Q: The target is phosphopantetheine adenylyltransferase, with this sequence: MTPVLCPGSFDPITVGHIDIIRRARELFGNVLVGVGRNNQKQYLFGDQRIDLVREALDGMDGVDVAPIEGLLVDFCRDNGITTVIKGLRFGADFDFELQMAHMNRGLTGLETVLLPAAAEHVTLSSTILREVMKLGGDVDKYVPDNVARAIRVWRDTLHG

The starting minibinder is: SLTLEELLREIGLGVIYDDPKEGAEIRYKASKKIYKENKNSKYGPILREYYEIFKKYYELFKSQ

Modelled complex:
Amino acid sequence: MTPVLCPGSFDPITVGHIDIIRRARELFGNVLVGVGRNNQKQYLFGDQRIDLVREALDGMDGVDVAPIEGLLVDFCRDNGITTVIKGLRFGADFDFELQMAHMNRGLTGLETVLLPAAAEHVTLSSTILREVMKLGGDVDKYVPDNVARAIRVWRDTLHG
Amino acid sequence: SLTLEELLREIGLGVIYDDPKEGAEIRYKASKKIYKENKNSKYGPILREYYEIFKKYYELFKSQ
């Protein structure tokens, strides 16, 4: 069975991401979680992101993790993936994601499934989470335990 | 000359970000450049569409 793709930067993976991945697995059976590498972006957790994602999803049957180099549509074509899952939060996300879905389908035939974030996660993003972390805020309730430990190491490196 | 797919790759279409606000300036500037360089080609109309879309979302997102 060809999996559906859940792509993201996962810098870091959050409980919001895990909820979307779990729901995609329930709906489609087999999920590939694609961890993007974008050479135009500095990642807070760098290459550790892939291991953090893999560890956080350990024990969830039907879910695999792989890096994505380059463009999403190329990765999907090269791996026979025809469907991607995107979570939706508040703001302009819907309009933008709808336009991107239209463009991707026009270009390669890739289909996009949009899942609304659960109500408790609609304002949770890795970008906001990283901002809170840099200000010294406690983000443990928004991340899996392994990420919480990685945040403590990150803080110790900054202060040590 | 480049194919449409190669031009869209140069715009960065499908580059993975955490949310739409990330990368908005990059996509806007790249799509503007690629459209201007190719506006008289057979791809001009579709490259214009991408440019207009990324311009719209760049302007929307920078006001937030």

A: The structures and binding effects here are all computed predictions, so experiments might show something different.

Q: Is the binder with Val15 to Gln and Lys21 to Glu an improvement over the start?

A: Yes, a predicted improvement, and it becomes the baseline. Lys21 has no stable partner, whereas Glu21 forms a salt bridge with target Arg89 and a hydrogen bond to Ser125. Gln15 loosens valine's packing against target Asn38 and Leu71. Matching the arginine's charge may help, but the substitutions aren't tested separately.

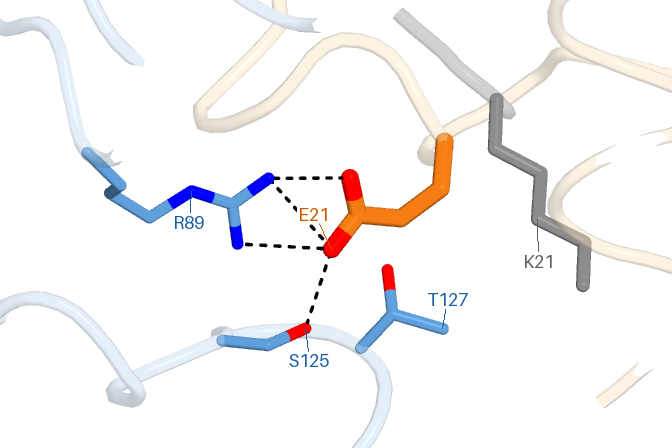
Lys21 to Glu near target Arg89, Ser125 and Thr127, with the old side chain gray, the new orange and the target blue. The close-ups each come from a single predicted structure, whose polar contacts are dashed; the discussion ignores those that don't recur across predictions.

Q: Is Pro20 to Arg with Glu49 to Leu better, worse or the same as the baseline?

A: Worse, by prediction. Arg20 keeps proline's contacts with target Asp93 and Phe96 and gains salt bridges to Asp93 and Glu97, but approaches the positive Arg89. Repulsion or lost proline rigidity may outweigh those gains. Position 49 makes no lasting target contact either way.

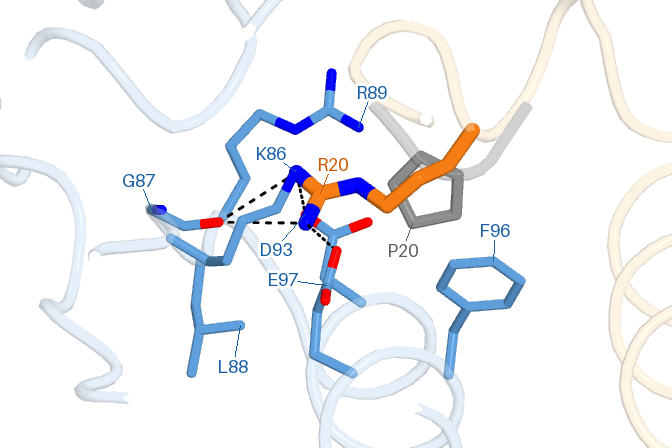
Pro20 to Arg among target Arg89, Asp93, Phe96 and Glu97.

Q: Imagine the baseline with Glu21 to Lys and Tyr57 to Phe. How would its affinity compare?

A: Predicted affinity is comparable, so the baseline stays. Lys21 gives up glutamate's contacts, while Phe57, in the third helix, trades target Ala92 for Asp95, Phe96 and Gln99. A loss and a gain may cancel, or both may matter little.

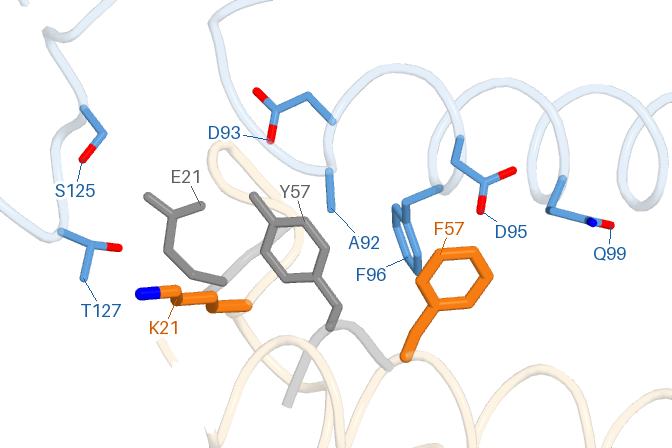
Tyr57 to Phe and Glu21 to Lys, with target Asp95, Phe96, Gln99 and Ser125.

Q: Would it bind better or worse after Tyr17 to His and Arg27 to Glu?

A: Worse, the model suggests. In the loop after the first helix, Tyr17 lies against target Lys86, Phe96 and Glu97. The smaller histidine keeps only the hydrogen bond to Glu97. Glu27 reaches target Met100, where Arg27 just brushes Phe96, but that apparently doesn't compensate.

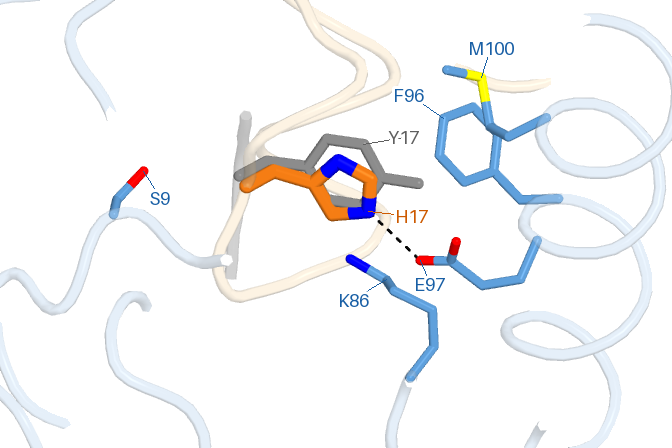
Tyr17 to His beside target Lys86, Phe96 and Glu97.

Q: Against this target, is Pro20 to Ala with Ile26 to Met predicted to be an improvement?

A: No, a step backward. Ala20 still meets target Asp93 and Phe96, and position 26 still grazes Gln40, so these contacts don't explain it. Binder Tyr17 loses its hold on target Lys86 and Phe96, hinting that proline helps shape the adjoining loop.

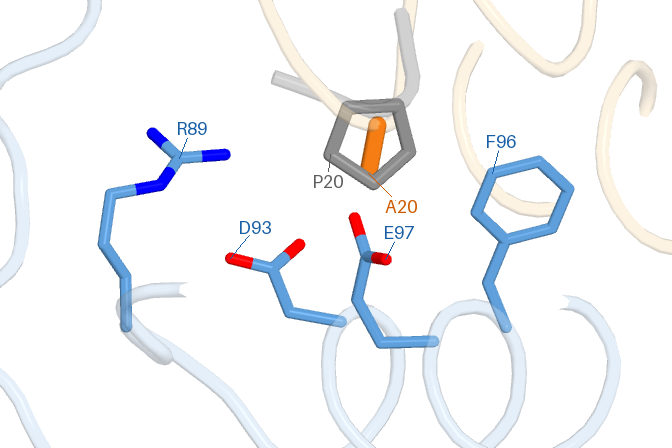
Pro20 to Ala beside target Asp93 and Phe96.

Q: Do Asp19 to Thr and Glu22 to Tyr improve on the baseline?

A: No, they're a large predicted step backward, with no reliable placement on the target. In the baseline, Asp19 pairs with target Arg89 and Glu22 with target Lys41. Removing both negative charges plausibly spoils the match to this positive surface.

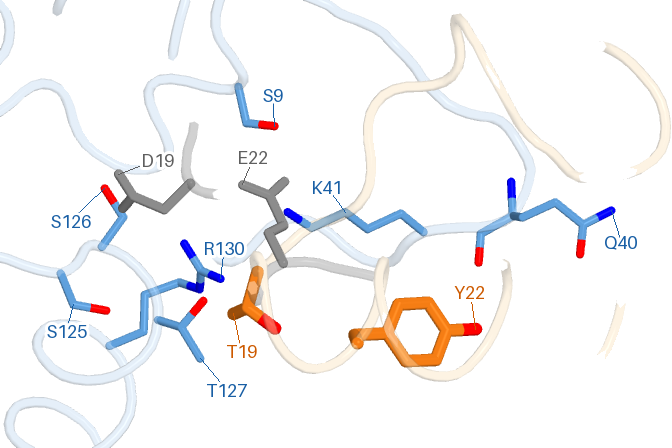
Asp19 to Thr and Glu22 to Tyr overlaid on the earlier pose, near target Lys41, Ser126 and Arg130.

Q: Is Asp18 to Asn with Ile46 to Thr better, worse or the same?

A: Worse in the prediction. The loop's Asp18 hydrogen-bonds to the target's Ser9 and Phe10 backbone and to its His17 and Ser126. Asparagine, similarly sized but neutral, merely rests against Ser9, suggesting the site favors a carboxylate. Position 46 stays off the interface.

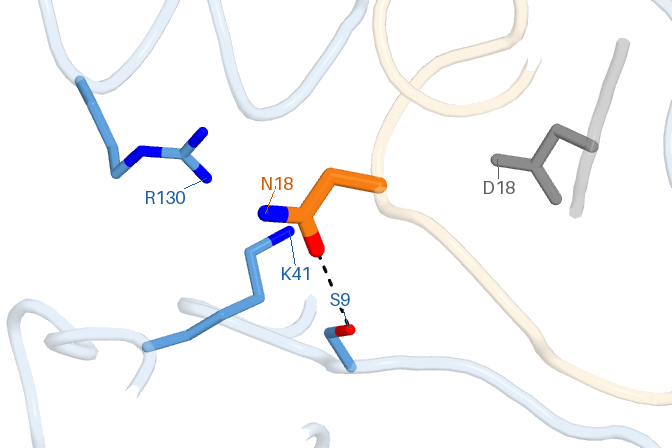
Asp18 to Asn near target Ser9, Lys41 and Arg130, with the old binder overlaid on the new pose.

Q: Picture a version with Glu5 to Leu and Asp18 to Pro. What happens to affinity?

A: It's expected to be much lower, and the binding arrangement is uncertain. Leucine can't keep Glu5's salt bridge with target Arg77. Proline lacks Asp18's hydrogen-bonding side chain and restricts the backbone, so either substitution could contribute.

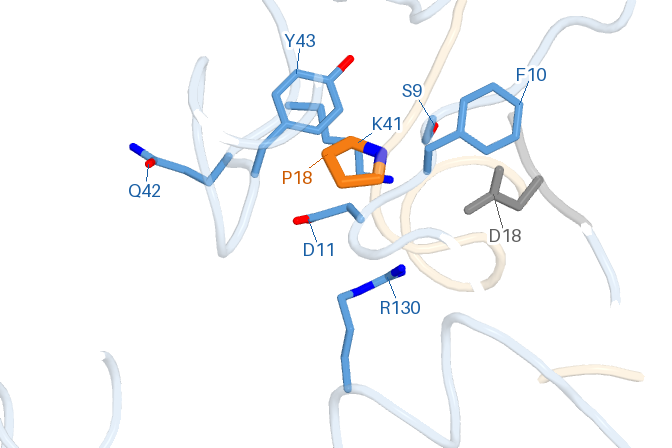
Asp18 to Pro overlaid on the earlier pose, near target Ser9, Phe10 and Lys41.

Q: Would binding be better or worse after Pro20 to Lys and Ile53 to Leu?

A: Far worse, as modelled. Lys20 pairs with target Asp93 but leaves Phe96 and nears Arg89, and binder Tyr17 again loses contacts. Leu53 keeps target Gln99 and adds Met103. The pattern points toward proline's loss, though no round isolates it.

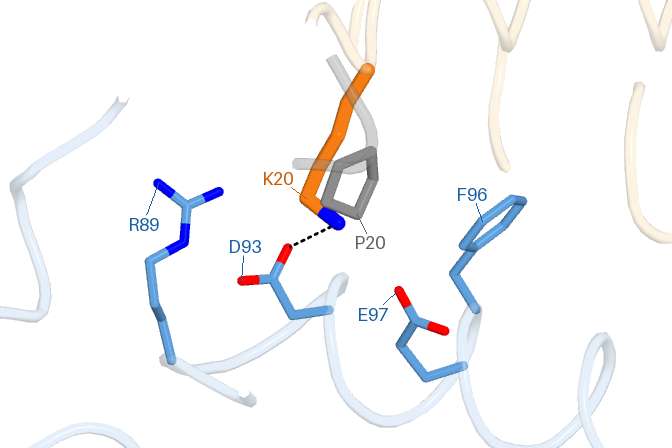
Pro20 to Lys among target Arg89, Asp93 and Phe96.

Q: Are Asp18 to Asn, Pro20 to Lys and Tyr50 to Ile together predicted to improve binding?

A: No, they're a large step backward, leaving no dependable pose. The original residues supply the hydrogen bonds around target Ser9 and packing against target Phe96 and Met103, respectively. Disturbing all these sites may be too much.

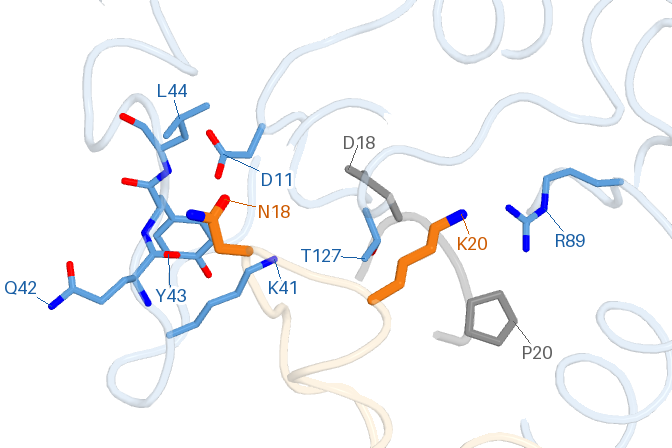
Asp18 to Asn and Pro20 to Lys overlaid on the earlier pose, with target Lys41, Arg89 and Thr127.

Q: Is a variant with Gly14 to Arg, Ile16 to Arg and Leu60 to Phe an improvement?

A: No, it's predicted to be far worse, and can't be placed with confidence. In the baseline, Gly14 bonds backbone to backbone with target Leu72, and Ile16 nestles among target Pro7, Gly8, Gly36, Ile68 and Leu72. Long, charged arginines probably fit this nonpolar site poorly. Leu60 only skims target Ala92.

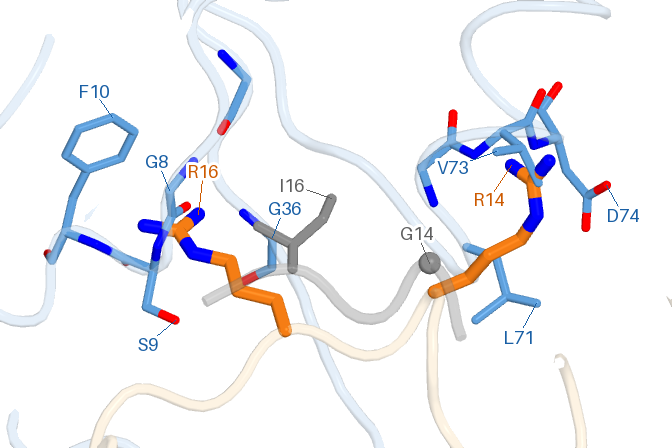
Gly14 to Arg and Ile16 to Arg overlaid on the earlier pose, near target Gly8, Gly36 and Leu72.

Q: Is Arg9 to His with Asp18 to Glu better, worse or the same?

A: Much worse by prediction, with no trustworthy pose. Arg9, in the first helix, lies on target Leu71 and pairs with Asp74, which the shorter, mostly neutral histidine would struggle to do. Glu18 keeps aspartate's charge but may be too long for its hydrogen bonds.

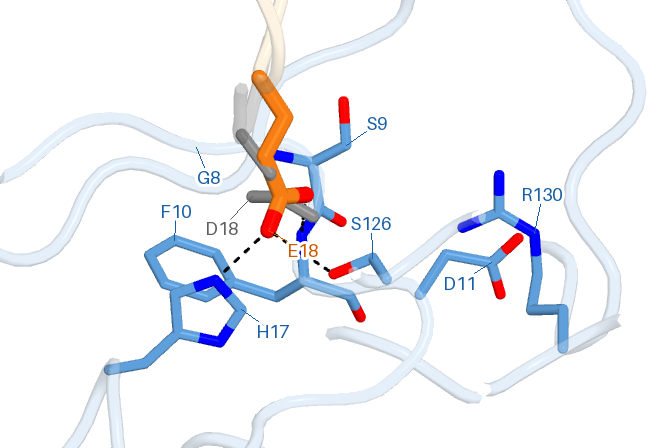
Asp18 to Glu near target Ser9, Phe10, His17 and Ser126.

Q: Imagine Arg27 to Leu, Tyr57 to Phe and Leu60 to Lys together. How would affinity compare?

A: Computed affinity is higher, making this the new baseline. Leu27 settles against target Phe96 and Met100, where arginine hardly reaches Phe96. Phe57 again moves from target Ala92 to Asp95, Phe96 and Gln99, while position 60 swaps a faint contact with Ala92 for one with Asp95. Nonpolar cover around Phe96 is a plausible shared explanation.

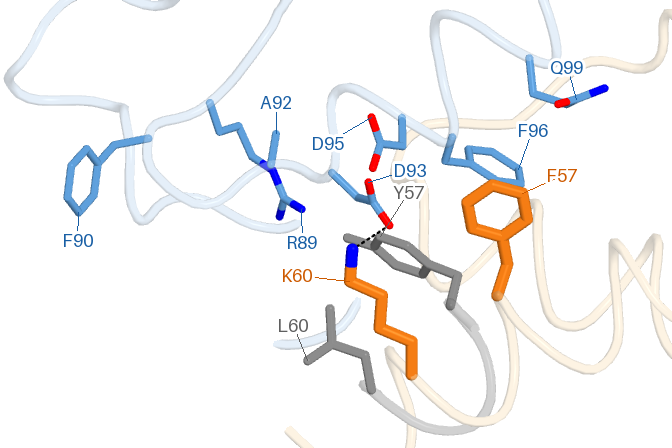
Tyr57 to Phe and Leu60 to Lys beside target Ala92, Asp95, Phe96 and Gln99.

Q: Would it bind better or worse after Glu5 to Asp and Gly23 to Ala?

A: Far better, the model predicts, and both are carried forward. Ala23 adds a methyl group against target Phe96, which glycine scarcely touches, and may also steady the second helix. Asp5 brushes target Leu107, whereas Glu5 has no stable partner in this baseline. Alanine offers the clearer rationale, but its share isn't isolated.

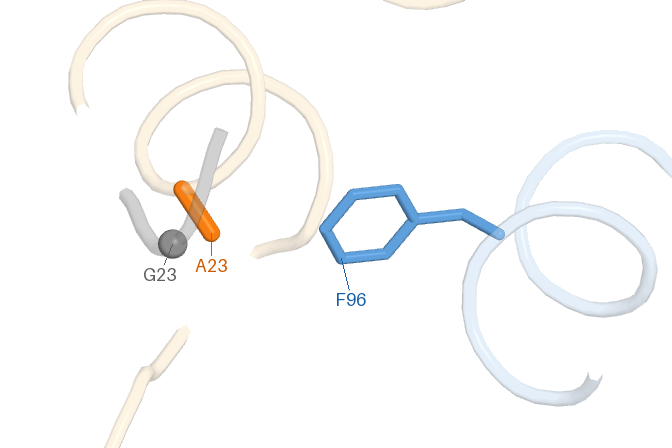
Gly23 to Ala beside target Phe96.

Q: Is the variant with Ile34 to Val, Lys36 to Glu and Ile46 to Ser predicted to be an improvement?

A: No, roughly equal, so the baseline stands. These helical positions make no steady contact with the target before or after, which probably explains their tolerance.

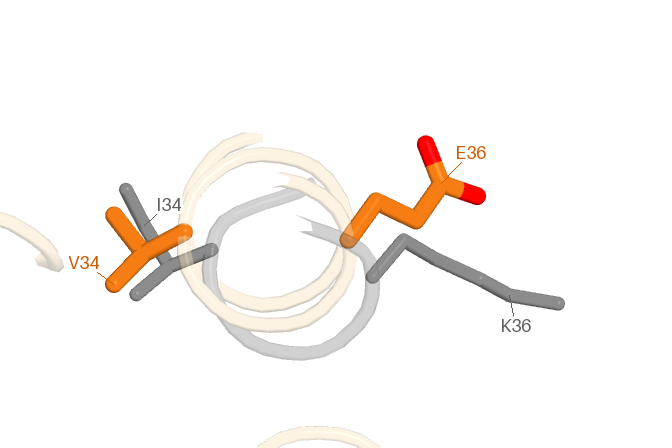
Ile34 to Val and Lys36 to Glu, with no target residue close enough to draw.

Q: Do Ile16 to Val, Ile26 to Glu and Ala30 to Gly improve on the baseline?

A: No, they're predicted to be on par and aren't kept. Val16, also branched and nonpolar, touches the same pocket residues as isoleucine, though a backbone hydrogen bond with target Asn38 goes. Glu26 trades packing on target Gln40 for a salt bridge with Lys41, and Gly30 loses only a glancing contact with Gln40.

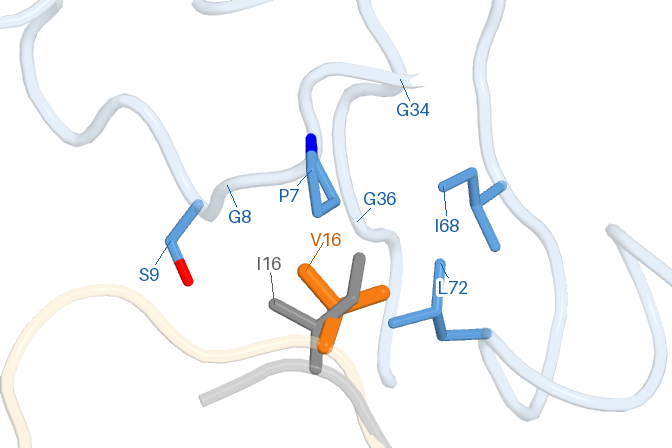
Ile16 to Val among target Pro7, Gly8, Gly36, Ile68 and Leu72.

Q: Is Ile11 to Asn with Asp18 to Thr better, worse or the same?

A: Far worse in the model, with the pose unresolved. Ile11 only grazes target Gln40, while Asp18 now hydrogen-bonds to target Ser9 and pairs with Lys41. Neutral threonine can't supply that salt bridge, making it the likelier cause.

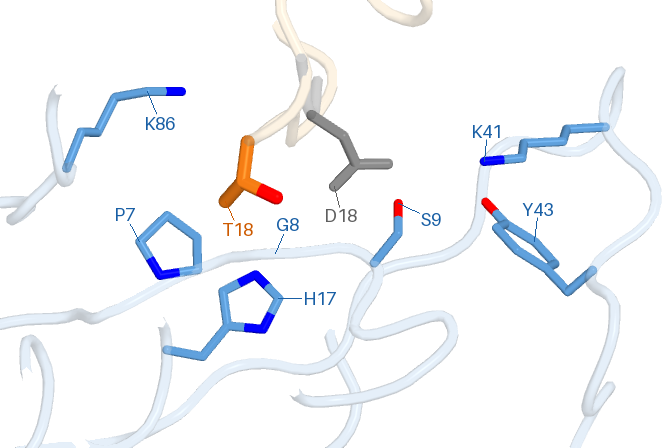
Asp18 to Thr near target Ser9, His17 and Lys41.

Q: Suppose the binder carries Asp18 to Ser, Ile53 to Glu and Phe61 to Leu. How would affinity compare?

A: Predicted affinity is much lower, and no convincing pose emerges. Besides removing Asp18's charge, this puts an acid where Ile53 meets target Gln99 and Met103, and removes Phe61's ring from target Ala92 and Phe96. Any of these could hurt.

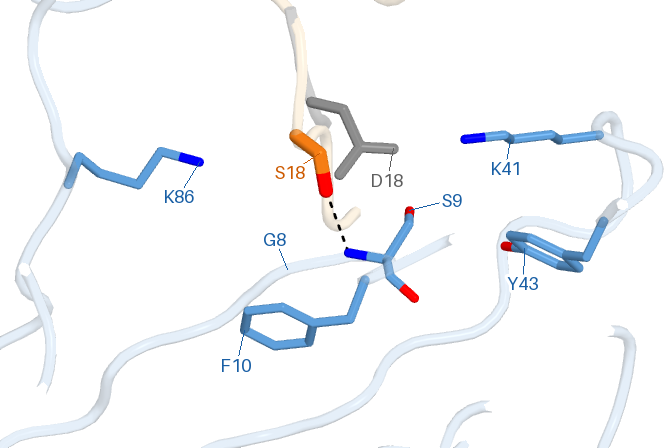
Asp18 to Ser near target Ser9, Phe10 and Lys41.

Q: Would binding be better or worse after Glu10 to Ser and Asp19 to Tyr?

A: Worse, according to the prediction. Tyr19 gains contact with target Arg89 and Ser126 but loses aspartate's hydrogen bonds to Thr127. Binder Tyr17 also loses contacts, so the added bulk may displace the loop. Ser10 gives up only a light touch on target Gln40.

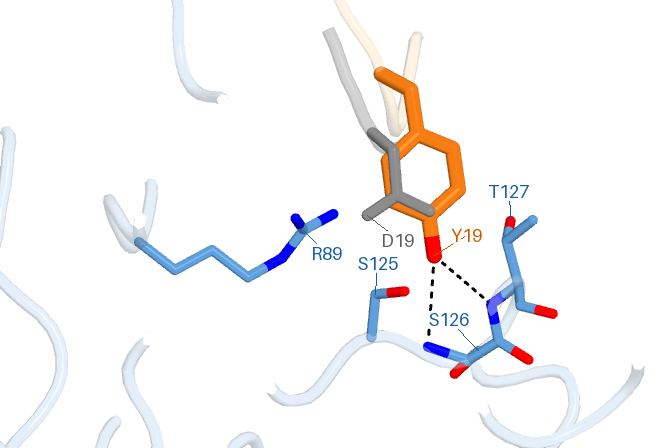
Asp19 to Tyr beside target Arg89, Ser125, Ser126 and Thr127.

Q: Which design comes out best overall?

A: The one carrying Glu5 to Asp, Val15 to Gln, Lys21 to Glu, Gly23 to Ala, Arg27 to Leu, Tyr57 to Phe and Leu60 to Lys. It is predicted to bind far better than the start, with a confidently modelled interface.

Its sequence is: SLTLDELLREIGLGQIYDDPEEAAEILYKASKKIYKENKNSKYGPILREYYEIFKKFYEKFKSQ

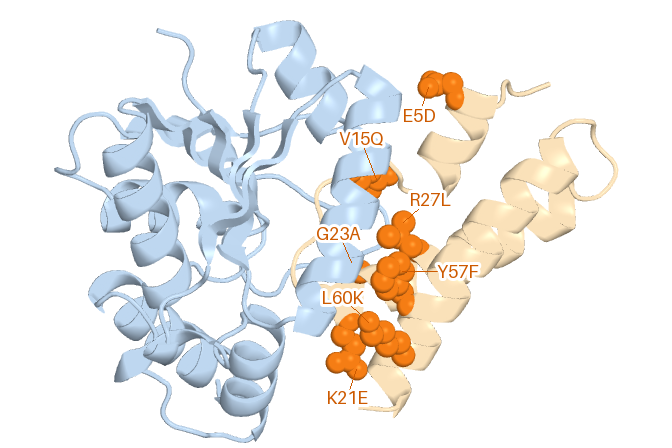
The final complex, with the target pale blue, the binder pale orange and side chains that differ from the start as orange spheres.

Q: What does this target want from a binder?

A: The predictions favor a closely fitted loop. That means Gly14 against the target's Leu72 and Val73 backbone, isoleucine or valine at 16 in the nonpolar pocket, and Tyr17 reaching target Lys86 and Glu97. They also favor acids, with Asp18 at target Ser9 and Lys41, Asp19 at target Thr127, and Glu22 between target Lys41 and Arg130. Binder Arg9 supplies the opposite charge for target Asp74.

Around the target's Phe96, Met100 and Met103, they favor nonpolar packing from binder Pro20, Ala23, Leu27, Ile53, Phe57 and Phe61.

They argue against replacing binder Asp18 or Pro20, since every variant doing so fares worse, though always alongside other substitutions. They also discourage arginines at 14 and 16, bulk at 19, and new salt bridges gained at the expense of the loop's existing contacts.